# Shaping a minibinder for 3-hydroxyacyl-CoA dehydrogenase

The target, 3-hydroxyacyl-CoA dehydrogenase from Pseudomonadota (possibly one domain of it): MAIFRCRTDGSELTALLRTGRWPEDMGDVLRHCVGIALDVPNGYLYWTQKGPPDGGLGRIFRMRLDMPPGATAETRTDVALLLDKLPEPIDLEIDHARQQLYWTDRGDPAVGGNSLNRADITPAGLTQQQVLATGLKEGIGLTLDLQQRRAFVSDLSGAIRAVPMDGGTFTTVHQCSGLTTGLIFLPGSG

The starting 65-residue minibinder: LDFPDGKLLAYNTNVRFEPNGFAIFPKDPEFVEDEDIELLSEEELVEKTIKKIQKILEEIKELKK

## The site

The site consists mostly of target strands, near both ends of the chain and around Ile36 and Glu93. The binder meets it with four strands, their loops and a helix. All structures and binding outcomes here are predictions, with no experiment behind them.

Each step makes substitutions in the template, the best design so far, and is compared with it.

## Strands 3 and 4 and nearby loops

Step 1 combines N20I and I37Y in the binder's loops. Asn20 grazes the target's Arg5 and Arg7, while Ile37 rests on its Trp22. The pair is predicted to diminish binding. The variant cannot be placed reliably on the target, so contacts offer no explanation.

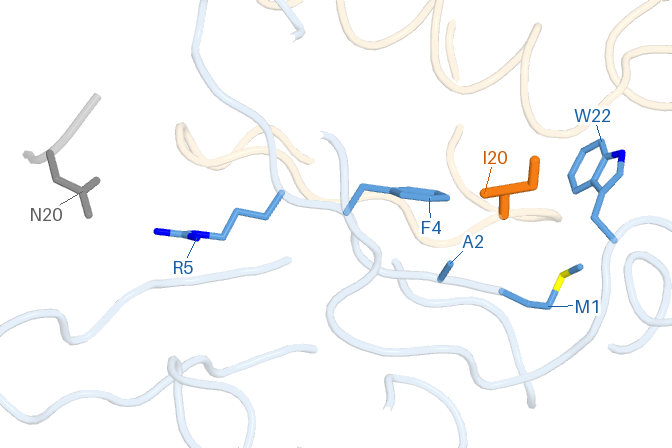
N20I, laid onto the template's pose near target Phe4, Arg5 and Trp22, with the old side chain gray, the new one orange and target residues blue. Throughout, dashed lines are the polar contacts of just the one model drawn; the text goes by what most predictions agree on, which may be fewer bonds.

Step 2 makes R16H and I50M. Arg16, on strand 3, forms salt bridges with the target's Asp91 and Glu93 and hydrogen-bonds to its Ile36 and Leu92 backbone. Ile50, in the helix, touches target Cys6 and Gly10. The predicted effect is negative. Again the pose is uncertain, but histidine, shorter and mostly neutral, may serve this acidic spot poorly.

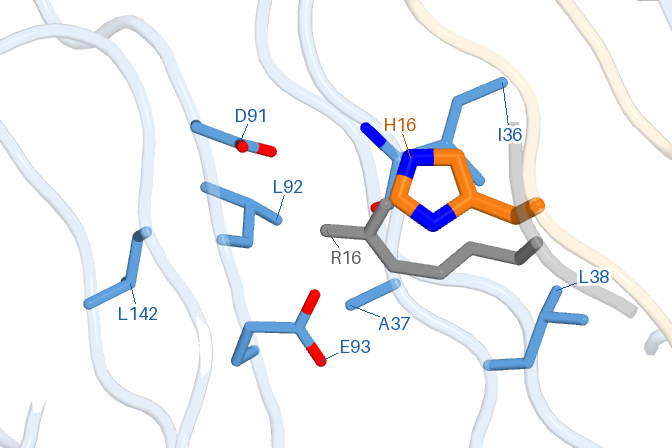
R16H with target Ile36, Asp91, Leu92 and Glu93.

Step 3 introduces I24F and K27F. Ile24, on strand 4, lies against the target's Arg5, Leu16, Ile36 and Leu38. Lys27, in the following loop, touches target Phe4 and pairs its backbone with Met1 and Ala2. The change is predicted to boost binding, and both substitutions enter the template.

Phe24 packs against target Phe4 and Leu13, taking over the backbone bond to Phe4 from binder Phe25. This suggests that the strand has slid by one residue. Phe27 meets target Trp22, Met26 and His32. Either ring may help by covering nonpolar surface.

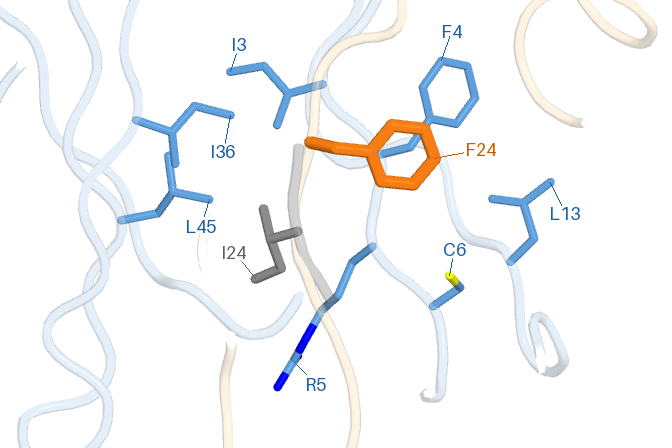
I24F with target Phe4, Leu13 and Ile36.

Step 4 pairs R16K with A23V. Arg16 still bridges the target's Asp91 and Glu93, and Ala23 touches its Leu38. The predicted effect is positive, and both are carried forward. Lys16 preserves the salt bridges, while Val23 extends its packing to target Arg5, Ile36 and Leu45. Valine suits strands and probably fills this hollow better, although the two contributions cannot be separated.

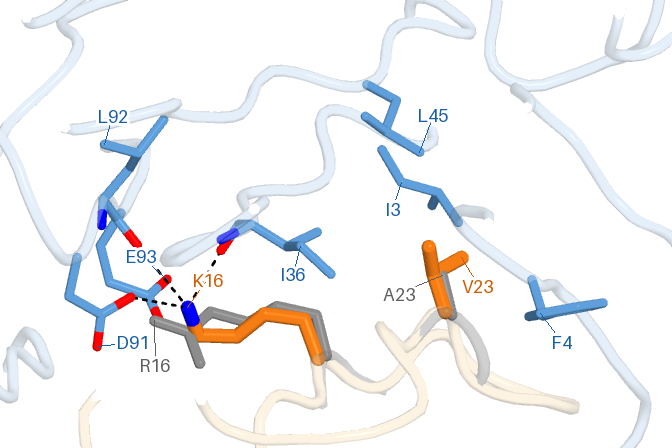
R16K and A23V with target Ile36, Leu45, Asp91 and Glu93.

Step 5 tests G21I alone. Gly21, at the start of strand 4, only brushes the target's Cys6, Arg7 and Thr8. This substitution is predicted to diminish binding sharply. Ile21 reaches target Leu38 and Leu65, but the distant binder Asn12 loses its hydrogen bonds to target Thr181. Glycine may allow a close fit or backbone shape that a branched side chain disturbs.

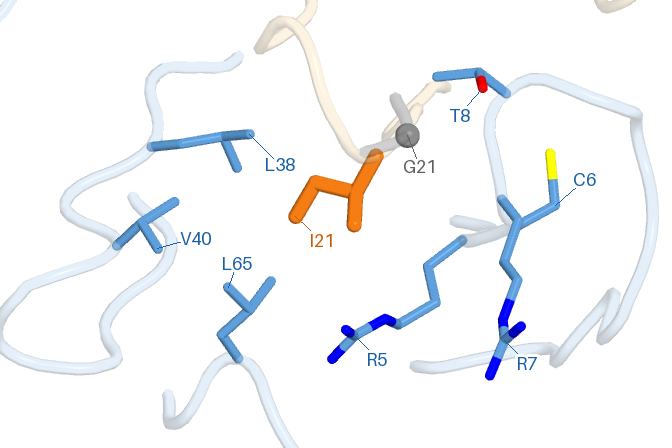
G21I with target Arg7, Thr8, Leu38 and Leu65.

Step 6 makes E18M and F25D. Glu18 forms a salt bridge with the target's Arg5, and Phe25 covers its Met1, Ala2, Ile3, Thr19 and Cys33. The predicted effect is negative. Met18 still touches Arg5 but cannot pair with its charge, and Asp25 hardly reaches the target. Either the lost salt bridge or the lost aromatic packing could be responsible.

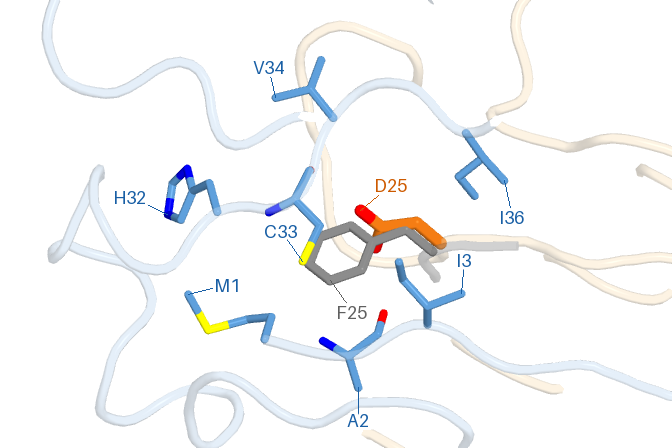
F25D with target Met1, Ala2, Ile3 and Cys33.

Step 7 brings together N20D, E38Y and K64Q. Asn20 now shares a backbone hydrogen bond with the target's Thr8, Glu38 leans on its Met26, and Lys64 skims its Leu186. Together they are predicted to diminish binding greatly. Asp20 lacks the Thr8 bond, Tyr38 adds contact with target Trp22, and Gln64 remains peripheral. Binder Tyr11 also loses packing on target Gly182 and Leu183, but no single cause stands out.

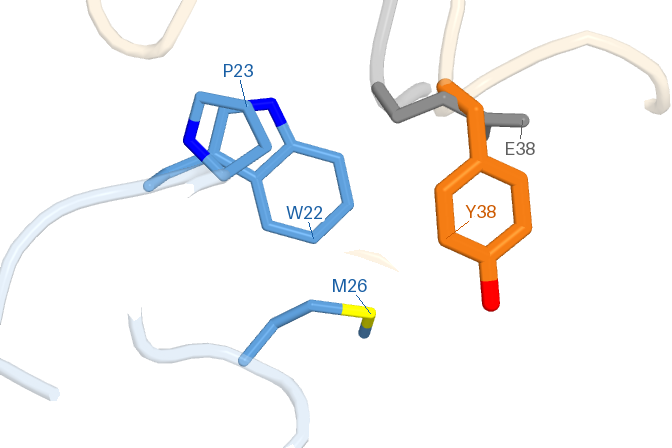
E38Y with target Trp22, Pro23 and Met26.

## Strand 2 and its surroundings

Step 8 combines A10S, F17Y and L45V. Ala10, on strand 2, touches the target's Thr180. Phe17 lies loosely by its Leu38 and Ile184, and the helix's Leu45 rests on its Trp22. The predicted effect is negative. Ser10 and Val45 keep those partners and Tyr17 remains marginal, so these contacts leave the result unexplained.

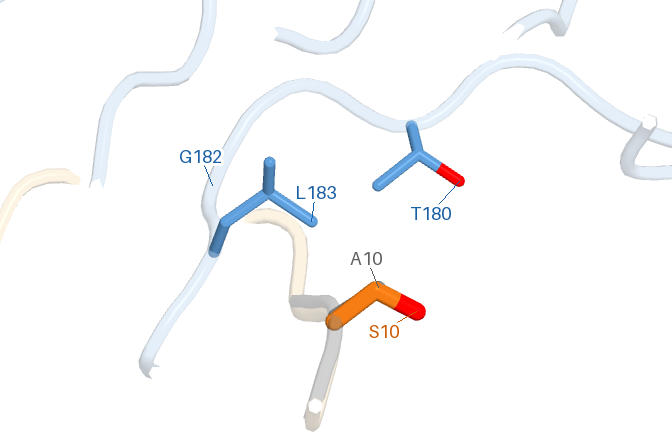
A10S with target Thr180, Gly182 and Leu183.

Step 9 makes L8A and I37L. Leu8 sits among the target's Phe152, Ile160, Leu183 and Phe185, while Ile37 spans its Trp22 and Met26. Binding is predicted to diminish. Ala8 makes only glancing contact, and Leu37 keeps Trp22 but loses Met26. Emptying the hydrophobic pocket at position 8 is a plausible cost, though it is not tested alone.

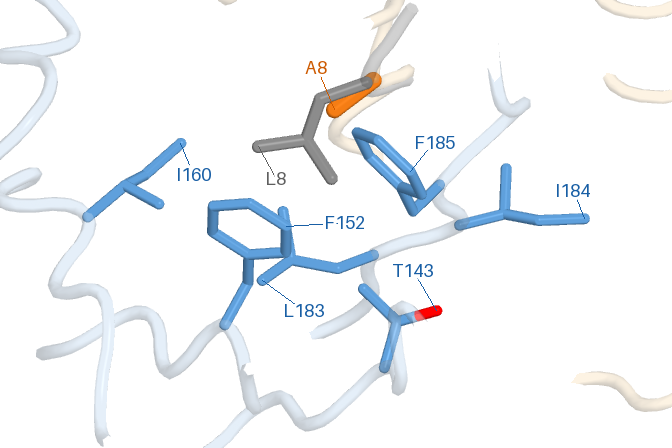
L8A with target Phe152, Ile160, Leu183 and Phe185.

Step 10 introduces A10E, N20D and V32M. Ala10 touches the target's Thr180, Asn20 bonds to its Thr8 backbone, and Val32 has no lasting partner. The set is predicted to boost binding, and all three join the template.

Glu10 hydrogen-bonds to Thr180 and packs against target Ile160 and Leu183, a reach that alanine and serine lack. Asp20 keeps the Thr8 bond and gains a salt bridge with target Arg7, while Met32 finds no steady contact. The two acids are the likelier contributors. Asp20 made no such bridge in step 7, so its value may depend on the rest of the design.

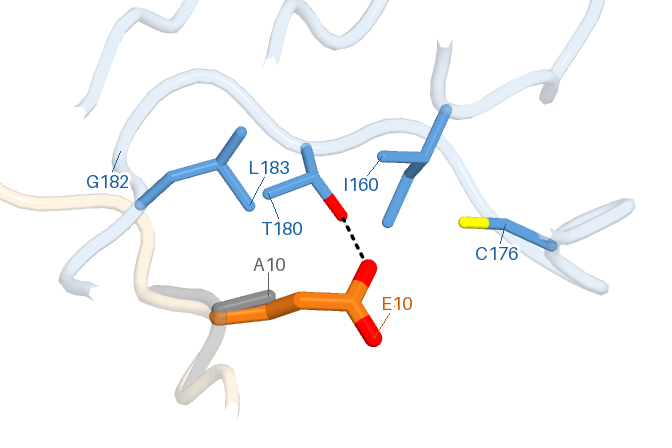
A10E with target Ile160, Thr180 and Leu183.

Step 11 pairs D5N with L8I. Asp5 forms a salt bridge with the target's Arg150 but lies near the like charge of its Asp145. Leu8 contacts target Phe152, Ile160 and Phe185. Predicted binding is essentially unchanged, and the template stays. Asn5 hydrogen-bonds to both Asp145 and Arg150, so removing a repulsion may offset losing an attraction. Ile8 stays in the pocket, trading Ile160 for Leu183.

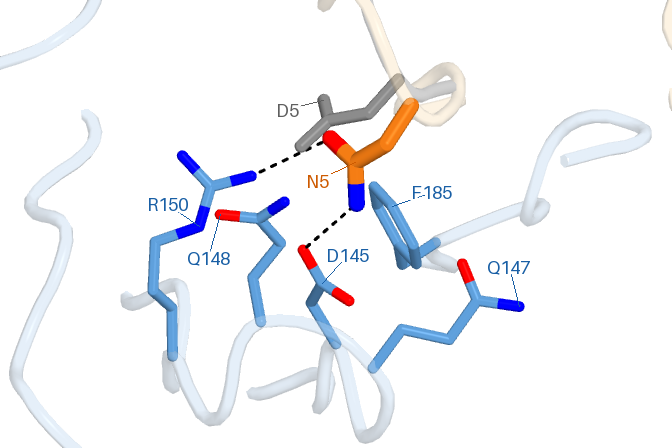
D5N with target Asp145, Gln148 and Arg150.

Step 12 combines N14S, G21I and F25D. Asn14, in the loop after strand 2, bonds to the target's Cys33 backbone and touches its Val34. Gly21 skirts target Cys6 to Thr8, and Phe25 covers target Met1 to Ile3, His32 and Cys33. The predicted effect is strongly negative. Ser14 bonds to the Val34 backbone instead, Ile21 meets target Arg5, and Asp25 retains only Cys33. Steps 5 and 6 make the latter two substitutions the likelier causes.

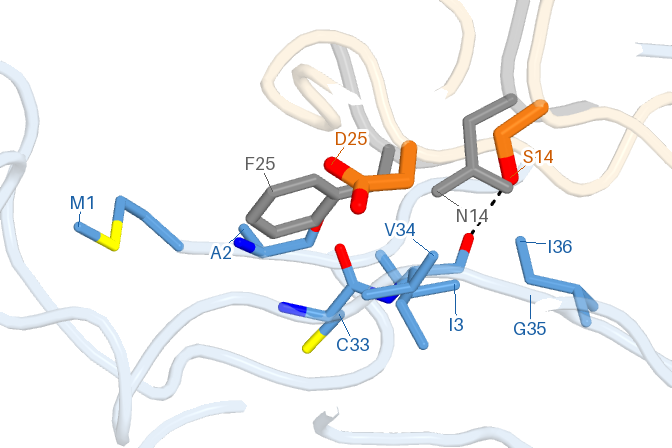
F25D and N14S with target Ala2, Ile3, Cys33 and Val34.

Step 13 makes L8I and G21I. Leu8 occupies the pocket by the target's Phe152, and Gly21 has only slight contact around its Arg7. The pair is predicted to diminish binding. Ile8 remains in the pocket and Ile21 touches target Arg5, while binder Lys16 loses its bond to the target's Leu92 backbone. Since G21I was unfavorable alone, it probably accounts for the decline.

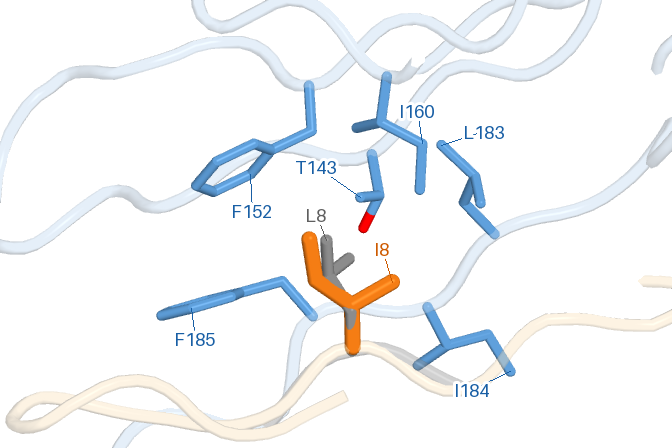
L8I with target Phe152, Ile160, Leu183 and Phe185.

## The loops and strand 1

Step 14 pairs D28N with E38Y. Asp28 sits loosely beside the target's Thr181, and Glu38 touches its Met26. The predicted effect is large and negative. Asn28 merely brushes target Cys33 and Val34, Tyr38 again adds Trp22, and binder Glu10 loses its hydrogen bond to target Thr180. E38Y is shared with step 7, which casts suspicion on it, although its own contacts reveal no cause.

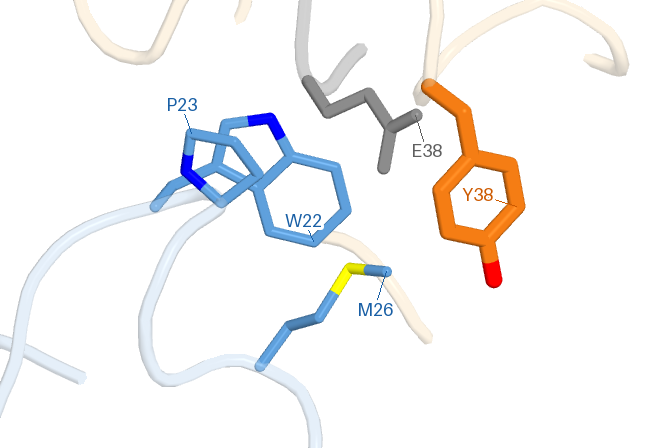
E38Y with target Trp22, Pro23 and Met26.

Step 15 makes F31Y and I37D. Phe31 lies on the target's Leu179, Thr180 and Thr181, and Ile37 on its Trp22 and Met26. These substitutions are predicted to diminish binding markedly. Tyr31 has no stable contact, and Asp37 only grazes Trp22. Both add polarity where a nonpolar side chain had packed, probably loosening the loop's hold.

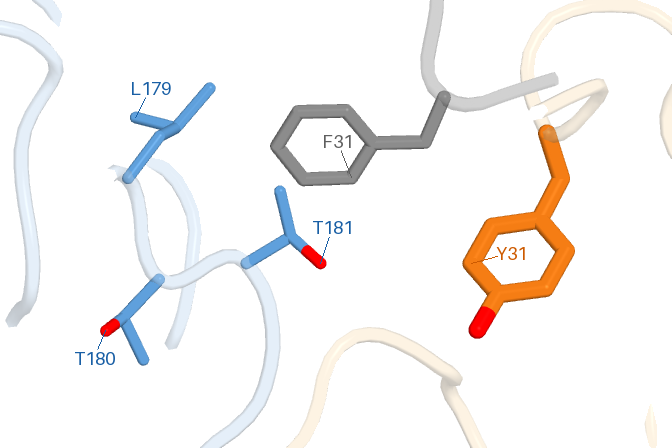
F31Y with target Leu179, Thr180 and Thr181.

Step 16 combines T13G, N14S and E30D. Thr13 hardly touches the target's Thr181, Asn14 bonds to its Cys33 backbone, and Glu30 forms a salt bridge with its Arg106. The predicted effect is about neutral, so the template is retained. The Gly13 backbone bonds to Thr181, Ser14 bonds to the target's Val34 backbone, and Asp30 keeps the bridge. Comparable polar contacts seem to replace the old ones.

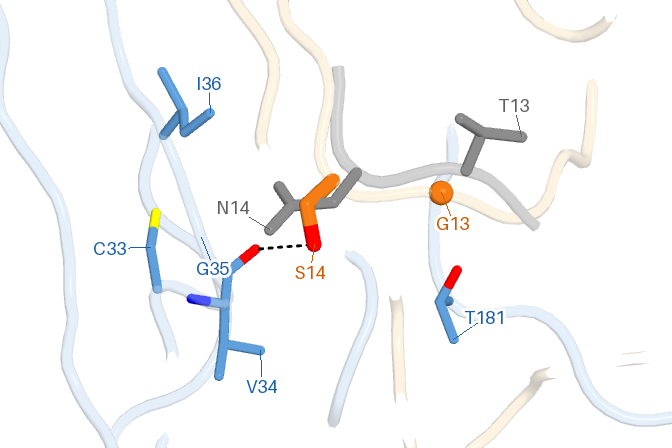
N14S and T13G with target Cys33, Val34 and Thr181.

Step 17 introduces L8I and N12Y. Leu8 fills the pocket by the target's Phe152, while Asn12 hydrogen-bonds to both the backbone and side chain of its Thr181. Binding is predicted to diminish. Ile8 stays well packed, but Tyr12 loses those bonds and only skims target Gly182. Binder Glu10 also loses packing and its hydrogen bond. With L8I apparently tolerated in step 11, the bulky tyrosine is the likelier cause.

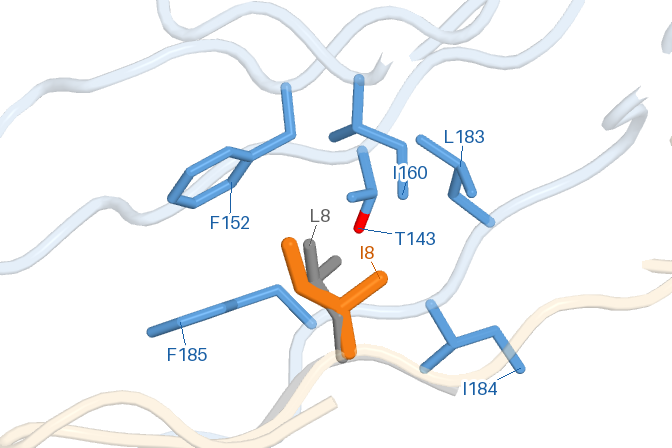
L8I with target Phe152, Ile160, Leu183 and Phe185.

Step 18 tests L1M alone. Leu1, on strand 1, rests against the target's His174. The substitution is predicted to boost binding and is kept. The binder's Met1 has the same partner, so contacts do not explain the gain, though a more flexible side chain may fit the ring better.

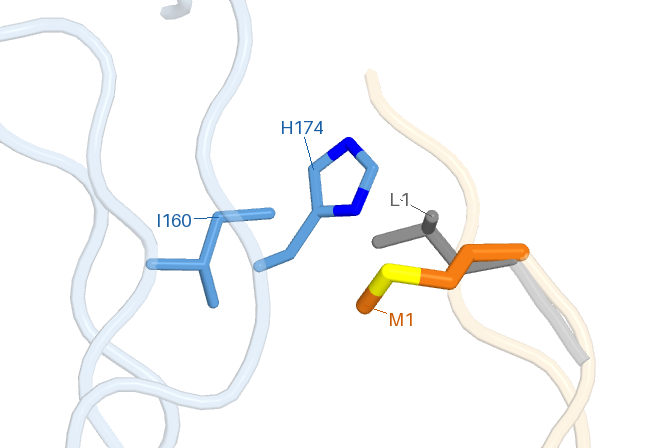
L1M with target Ile160 and His174.

## What this target wants

The best design carries L1M, A10E, R16K, N20D, A23V, I24F, K27F and V32M, and is predicted to bind far better than the start.

Its sequence: MDFPDGKLLEYNTNVKFEPDGFVFFPFDPEFMEDEDIELLSEEELVEKTIKKIQKILEEIKELKK

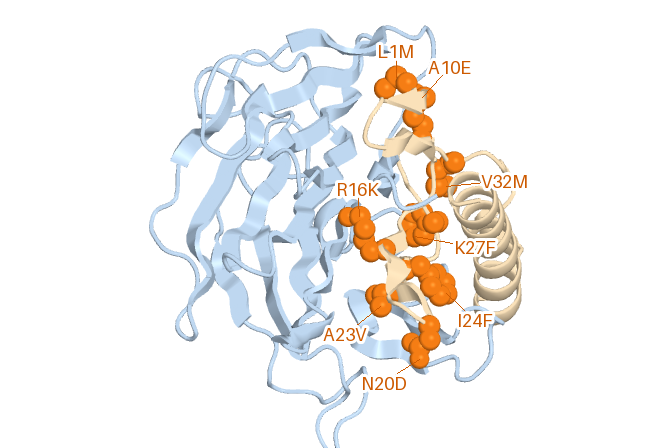
The final complex, with the target pale blue, the binder pale orange and side chains that differ from the start as orange spheres.

The predictions favor backbone pairing at both ends of the target's chain, supported by hydrophobic side chains. On the binder, that means leucine or perhaps isoleucine at 8, valine at 23, phenylalanine at 24, 25, 27 and 31, and isoleucine at 37. Methionine is preferred to leucine at position 1.

They also favor matched polar partners: binder Lys16 for target Asp91 and Glu93, and acids at 18, 20 and 30 for target Arg5, Arg7 and Arg106. Binder Glu10 and Asn12 supply hydrogen bonds to target Thr180 and Thr181.

The clearest thing to avoid is isoleucine in place of binder Gly21. Other warnings rest on combined substitutions: alanine at 8, histidine at 16, aspartate at 25 or 37, and tyrosine at 12, 31 or 38.